Client: The target is the cell shape determination protein CcmA from Bacillaceae, possibly just one domain of it: MQIISGNKKEDLLIEKDALVIGSVEGDIKVLSGAKLHLTAKLIGNLHLSRHSIVSIQNNIIGNIYDSGATIEIVSGELHGEIIR

The starting design is a 65-residue minibinder: GEVPIFKLSKSALRILAKKLFKHAKEGEDTTLDYDGKEYPVTSKIKKNTVELFAGNITFIYEIEN

Backbone model:
Amino acid sequence: MQIISGNKKEDLLIEKDALVIGSVEGDIKVLSGAKLHLTAKLIGNLHLSRHSIVSIQNNIIGNIYDSGATIEIVSGELHGEIIR
Amino acid sequence: GEVPIFKLSKSALRILAKKLFKHAKEGEDTTLDYDGKEYPVTSKIKKNTVELFAGNITFIYEIEN
Repeated sequence: MQIISGNKKEDLLIEKDALVIGSVEGDIKVLSGAKLHLTAKLIGNLHLSRHSIVSIQNNIIGNIYDSGATIEIVSGELHGEIIR
Repeated sequence: GEVPIFKLSKSALRILAKKLFKHAKEGEDTTLDYDGKEYPVTSKIKKNTVELFAGNITFIYEIEN
């Protein structure tokens, strides 16, 4: 498992089970078969590959590009669109 | 060292604690990516706080109020 903490100003690539804490200013890409718990605020887009899983627990200012993922919004708001 | 502090919702802190406990029970490594560096960590799980120890750095995750 990977824990990513801090105020990131870069794009993130999620290849395996990860927990992201803090804030991200950039895009996040979640690869097929990866699970992401996104507790950080995201200013940017979320790119979800087929068979990925994301649990969202903070605000997203940007779009979600969904290529066949499982999306659970536990808390927070999406300020953008889910594009399929 | 540094003592970075992160505020989490109650549910997010529970997820962190649950995953740390599960991976420790299964003997699986947990790494922390902070400021562009990756650290192997050990943890101390408290009621409303999780502490991660990465060398001389202590990361504190506590409930947001």

Where does it sit?

Consultant: All structures and outcomes here are computed rather than measured, with binding judged by scoring modelled interfaces. The binder's second strand pairs with the target's N-terminal strand, making backbone hydrogen bonds to target Met1, Ile3 and Ser5. The binder's first helix lies against target Met1, Leu19, His37 and Thr39, while binder Phe6 and Tyr61 reach target Ser5 and Ile21.

Client: What does D33S do? Binder Asp33 pairs with the backbone of target Ile3 and Ser5, touches Ile4 and forms a salt bridge with Lys8.

Consultant: Predicted affinity rises, and this mutant becomes the parent sequence, on which further changes are made. Serine keeps the pairing and the Ile4 contact, and binder Glu38 gains a hydrogen bond to target Gln2. The lost salt bridge apparently contributes little.

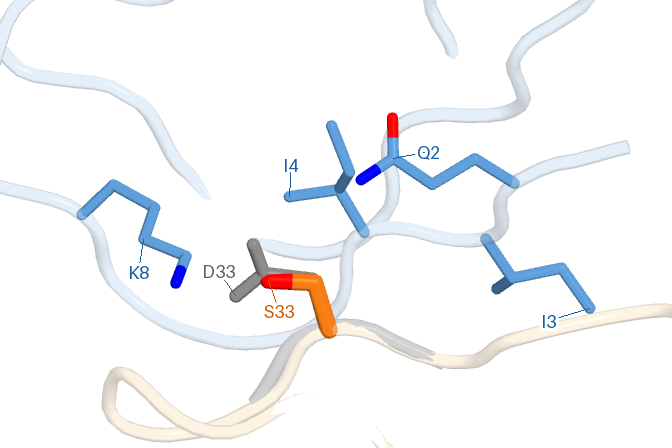
D33S beside target Gln2, Ile3, Ile4 and Lys8, with the old side chain gray, the new one orange and target residues blue. These views use one predicted model apiece and draw its polar contacts as dashes; the text follows the consensus of the predictions, so the two can differ.

Client: And K19F+Y61M? Binder Lys19, on the helix, touches target Met1 and His37 and pairs with Asp17's charge. Binder Tyr61, on strand six, hydrogen-bonds to target Ser5 and touches Ile21.

Consultant: This mutant ranks far lower, with no reliable placement on the target. Phenylalanine cannot form the salt bridge and methionine lacks the hydroxyl, so either could be responsible.

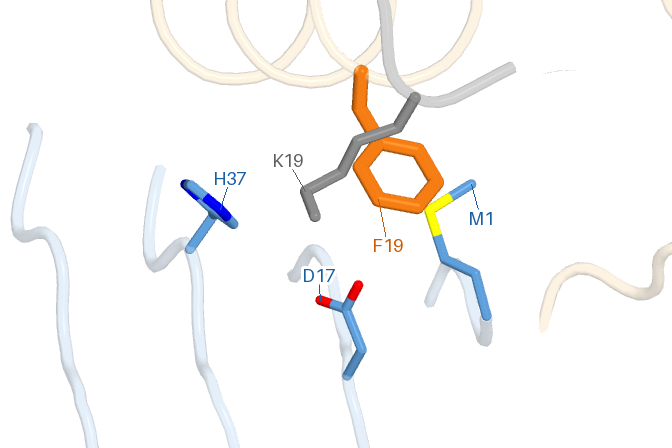
K19F laid onto the earlier design's pose, near target Met1, Asp17 and His37.

Client: What about Y34A+Y61V? Binder Tyr34, on strand two, rests against target Ser5 and Gly6, so both tyrosines meet Ser5.

Consultant: The pair is predicted to destabilize the complex greatly, and its geometry becomes uncertain. Removing both rings may leave that patch poorly filled.

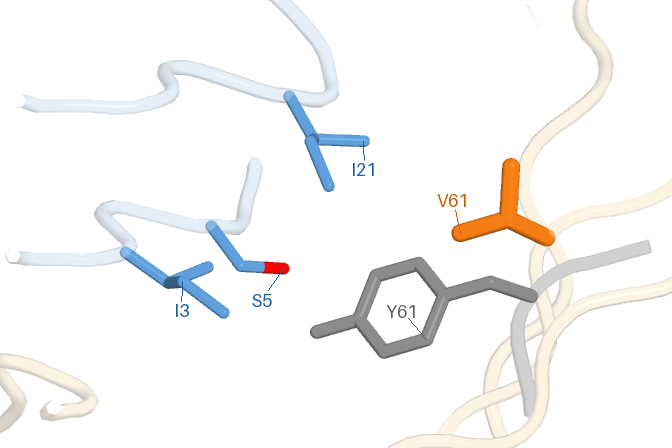
Y61V with target Ile3, Ser5 and Ile21.

Client: How does K19R+L20E fare? Both original helix residues contact target Met1.

Consultant: Predicted affinity falls. Neither new residue holds a contact, and binder His23 and Thr31 lose theirs with target Met1, although binder Ala12 gains a backbone hydrogen bond to target Gln57. A new charge beside methionine may unsettle the packing.

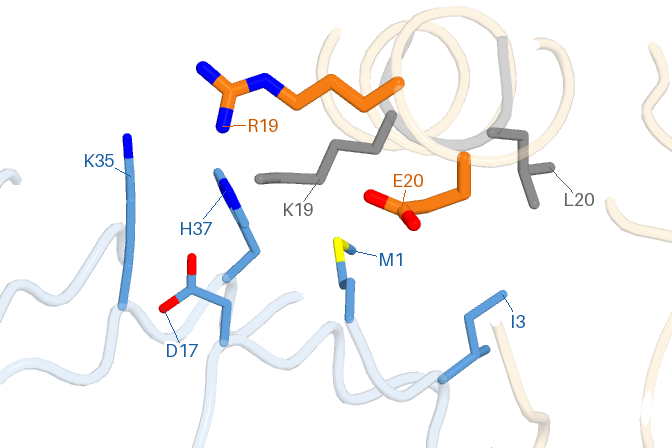
K19R+L20E with target Met1, Ile3, Asp17, Lys35 and His37.

Client: And K19L+H23Y? Binder His23, a helical turn beyond Lys19, also leans on target Met1.

Consultant: It is predicted to bind more tightly and becomes the parent sequence. The leucine nestles against target Met1, Leu19 and His37, while the tyrosine touches Met1 and hydrogen-bonds to Asp17. Binder Ile15 picks up target Thr39 and Gln57, and binder Leu16 picks up Ile21, though binder Phe6 leaves Ser5, Gly6 and Ile21. Together the changes probably improve nonpolar packing while still giving Asp17 a partner.

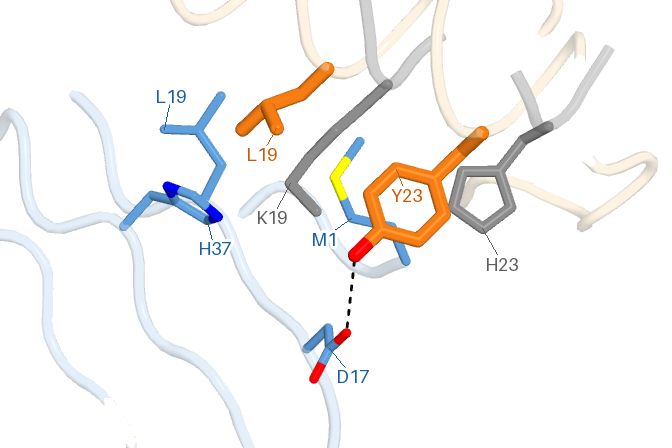
K19L+H23Y with target Met1, Asp17, Leu19 and His37.

Client: What of D29P? This binder loop residue makes a backbone hydrogen bond to target Met1.

Consultant: The ranking is about level, so the parent sequence stays. The bond persists, presumably through the carbonyl, since proline has no amide hydrogen to donate.

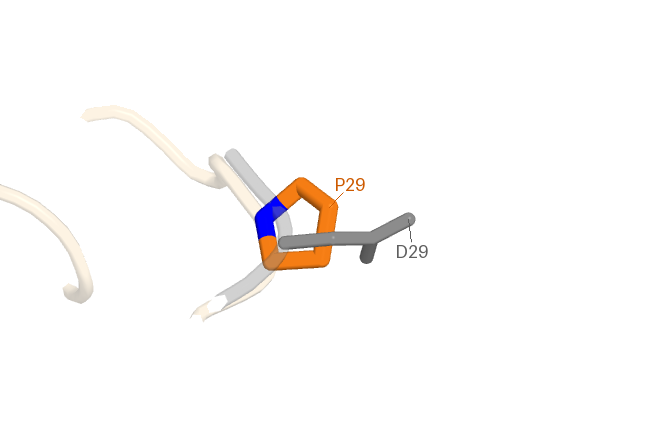
D29P, with no target residue close enough to draw.

Client: What happens with the reversal, S33D? Binder Ser33 pairs with target Ile3 and Ser5 and touches Ile4.

Consultant: Predicted affinity is essentially unchanged, and serine stays. The salt bridge to target Lys8 returns, but the cost of taking charges out of water may offset it. Serine's earlier advantage seems to depend on the surrounding sequence.

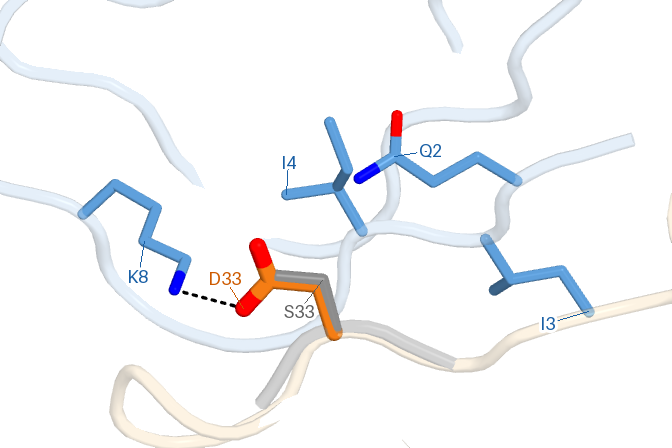
S33D with target Gln2, Ile3, Ile4 and Lys8.

Client: And T31L+Y34H? On strand two, binder Thr31 pairs with target Met1 and Ile3, while binder Tyr34 covers Ser5 and Gly6.

Consultant: This mutant is inferior by the score. Leucine keeps the backbone bonds, but histidine finds no lasting contact. Binder Ser33 loses target Ile4 and Ser5 and bonds to Gln2 instead, suggesting that this end of the pairing frays.

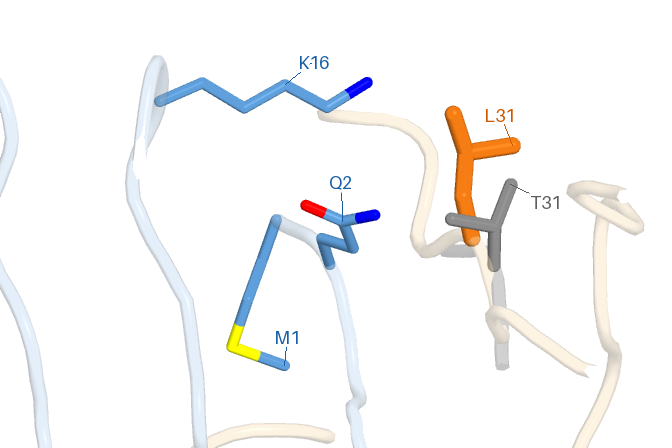
T31L with target Met1, Gln2 and Lys16.

Client: What about Y34T alone, replacing that ring over target Ser5 and Gly6?

Consultant: It ranks higher and becomes the parent sequence. Threonine hydrogen-bonds to the backbone of target Ser5. A smaller side chain that is comfortable in a strand may fit better here, with or without that bond.

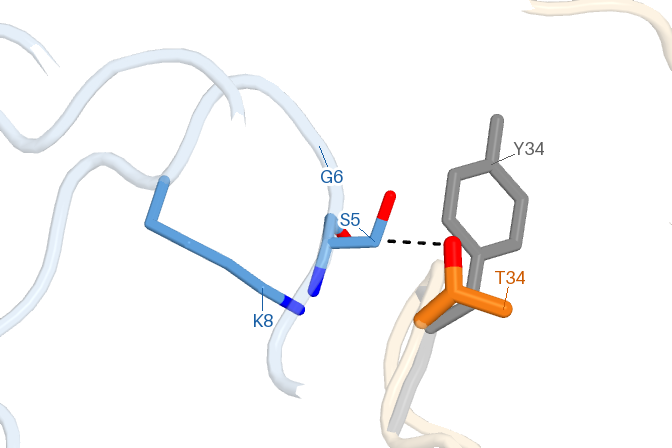
Y34T with target Ser5, Gly6 and Lys8.

Client: How about I15V+K18R, on the helix? Binder Ile15 touches target Thr39 and Gln57, while binder Lys18 has no regular partner on the target.

Consultant: The pair is predicted to stabilize the complex and is carried forward. Valine retains only Thr39, and arginine stays unengaged, so the contacts do not explain the gain.

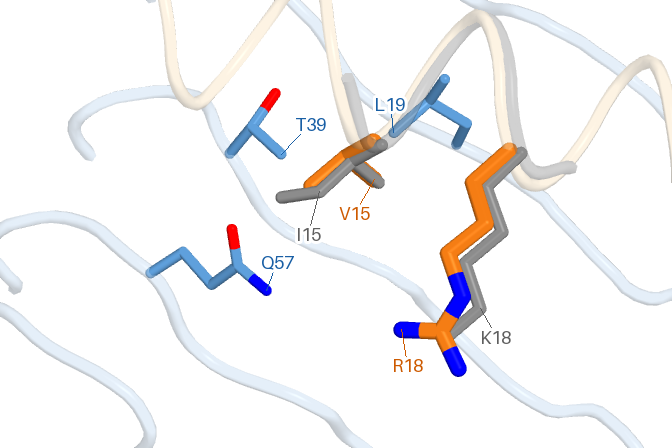
I15V+K18R with target Leu19, Thr39 and Gln57.

Client: And L16Y+T31H? Binder Leu16, on the helix, sits against target Leu19 and Ile21, and binder Thr31 pairs with Met1 and Ile3.

Consultant: Predicted affinity falls sharply, and no dependable binding arrangement emerges. Tyrosine may be too bulky and polar for that aliphatic patch, though the histidine could also contribute.

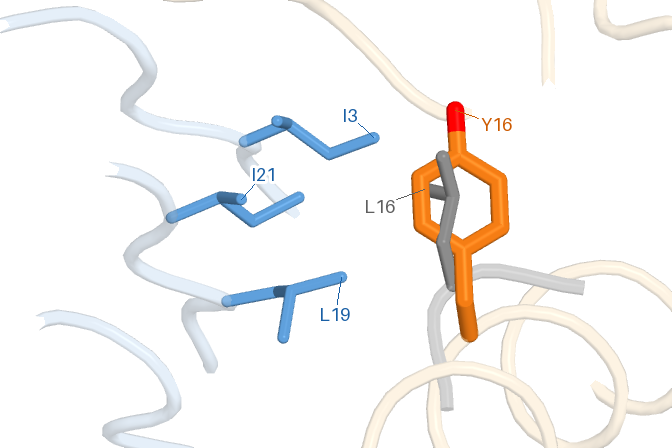
L16Y with target Ile3, Leu19 and Ile21.

Client: What does T31Y+S33M do? Between them, these binder positions pair with target Met1, Ile3 and Ser5.

Consultant: The mutant is predicted to bind far more weakly. Tyrosine keeps its backbone bonds. Methionine touches target Gln2 and Ile4 and still pairs with Ile3, but loses Ser5, and binder Tyr23 no longer rests against target Asp17. The combined bulk may distort the strand pairing.

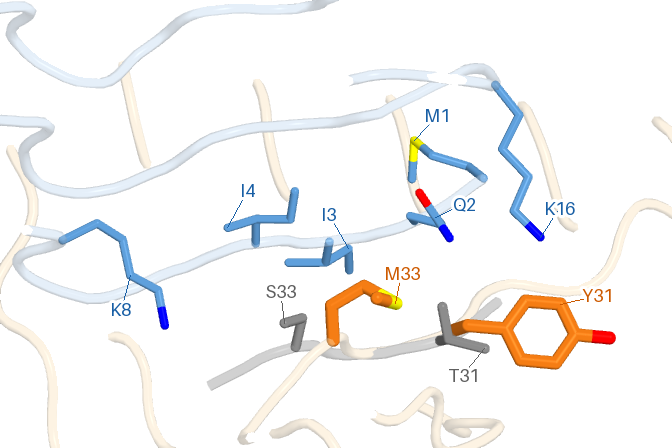
T31Y+S33M with target Met1, Gln2, Ile3, Ile4, Lys8 and Lys16.

Client: And E26K+I45V? Neither binder Glu26, on the helix, nor Ile45, on strand four, consistently touches the target.

Consultant: It is superior by the score and becomes the parent sequence. Neither replacement engages the target either, so the contacts offer no explanation. An indirect effect through charge or the binder's own packing is possible.

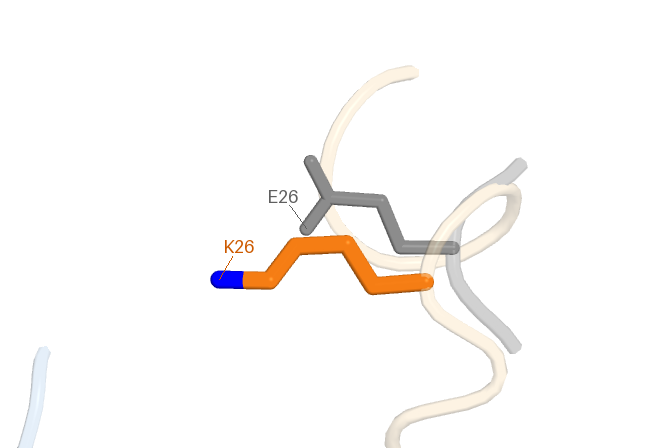
E26K, with no target residue near enough to show.

Client: What about T34L? Binder Thr34 touches target Ser5 and hydrogen-bonds to its backbone.

Consultant: It ranks about the same, so threonine stays. Leucine touches Ser5 without the hydrogen bond, and binder Tyr61 loses its packing there. Threonine's bond therefore looks dispensable.

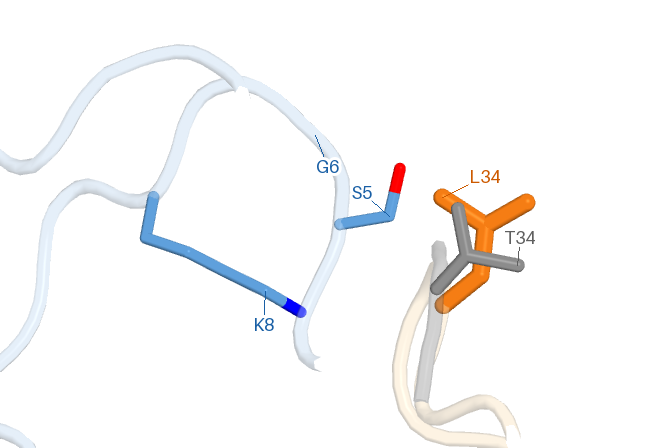
T34L with target Ser5, Gly6 and Lys8.

Client: And E38T? Binder Glu38, on strand three, only grazes target Gln2.

Consultant: Predicted affinity holds roughly steady, and the parent sequence is retained. Threonine makes no persistent contact, while binder Ser33 gains a hydrogen bond to Gln2. Position 38 seems peripheral.

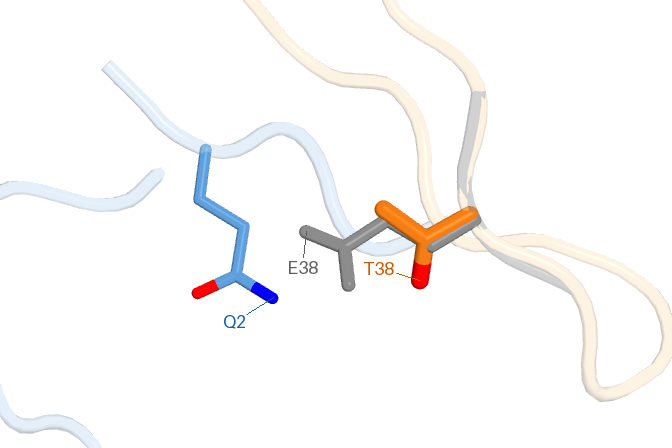
E38T with target Gln2.

Client: How does Y23N fare? Binder Tyr23 lies against target Met1 and Asp17 and hydrogen-bonds to the latter.

Consultant: It ranks lower. Asparagine merely brushes Met1 and loses Asp17, probably because it lacks tyrosine's reach and broad ring.

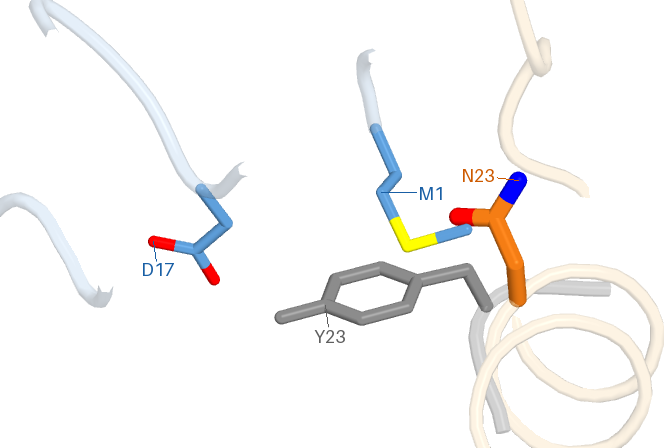
Y23N with target Met1 and Asp17.

Client: And Y61R? Binder Tyr61 both touches and hydrogen-bonds to target Ser5.

Consultant: This change is predicted to destabilize the complex severely, leaving the binder without a trustworthy position. Flexible, charged arginine seems a poor substitute for a rigid ring bearing a hydroxyl. That fits the earlier mutants with methionine or valine here, although each has a second change.

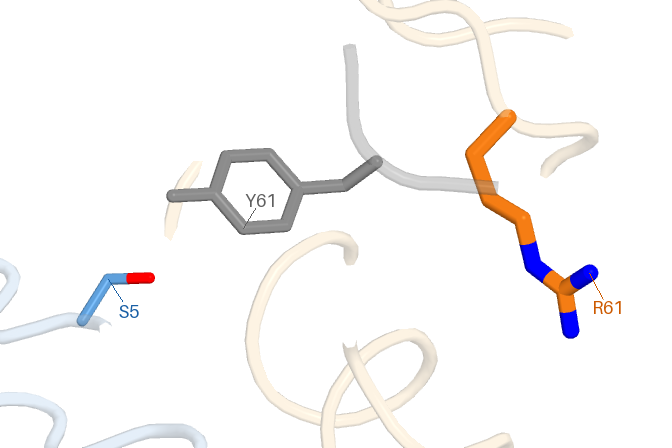
Y61R laid onto the earlier design's pose, beside target Ser5.

Client: Which design comes out best overall?

Consultant: The one carrying I15V+K18R+K19L+H23Y+E26K+D33S+Y34T+I45V, which ranks far higher than the start and has a confidently predicted interface. Its sequence is: GEVPIFKLSKSALRVLARLLFKYAKKGEDTTLSTDGKEYPVTSKVKKNTVELFAGNITFIYEIEN

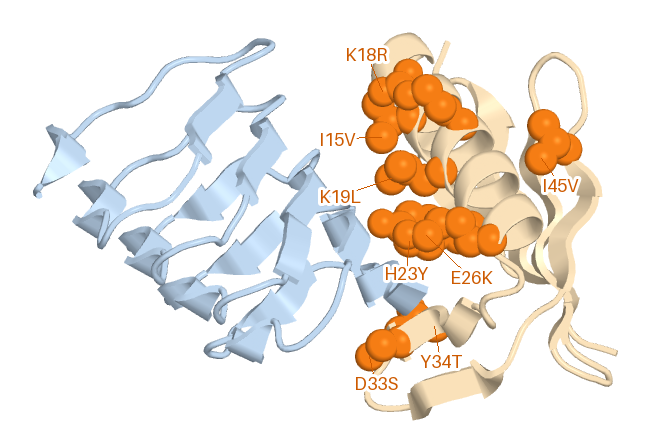
The whole final complex, with the target pale blue, the binder pale orange and side chains that differ from the start as orange spheres.

Client: So what does this target want from a binder?

Consultant: The predictions favor backbone pairing from binder positions 29, 31 and 33 to target Met1, Ile3 and Ser5, with binder Thr30 and Leu32 covering Ile3. Compact side chains suit this strand: threonine at 31, serine or aspartate at 33, and threonine or leucine at 34.

On the binder's helix, they favor aliphatic residues: valine at 15 against target Thr39, leucine at 16 against Ile3, Leu19 and Ile21, and leucine at 19 against Met1, Leu19 and His37. That evidence comes from paired changes. Single changes support the binder's tyrosines at 23 and 61, whose rings and hydroxyls reach target Asp17 and Ser5 respectively.

A salt bridge to target Lys8 brings little predicted benefit. The predictions argue against replacing either of those tyrosines and, less certainly because the changes come in pairs, against a large ring at binder position 16, charges at both 19 and 20, or bulky residues at both 31 and 33.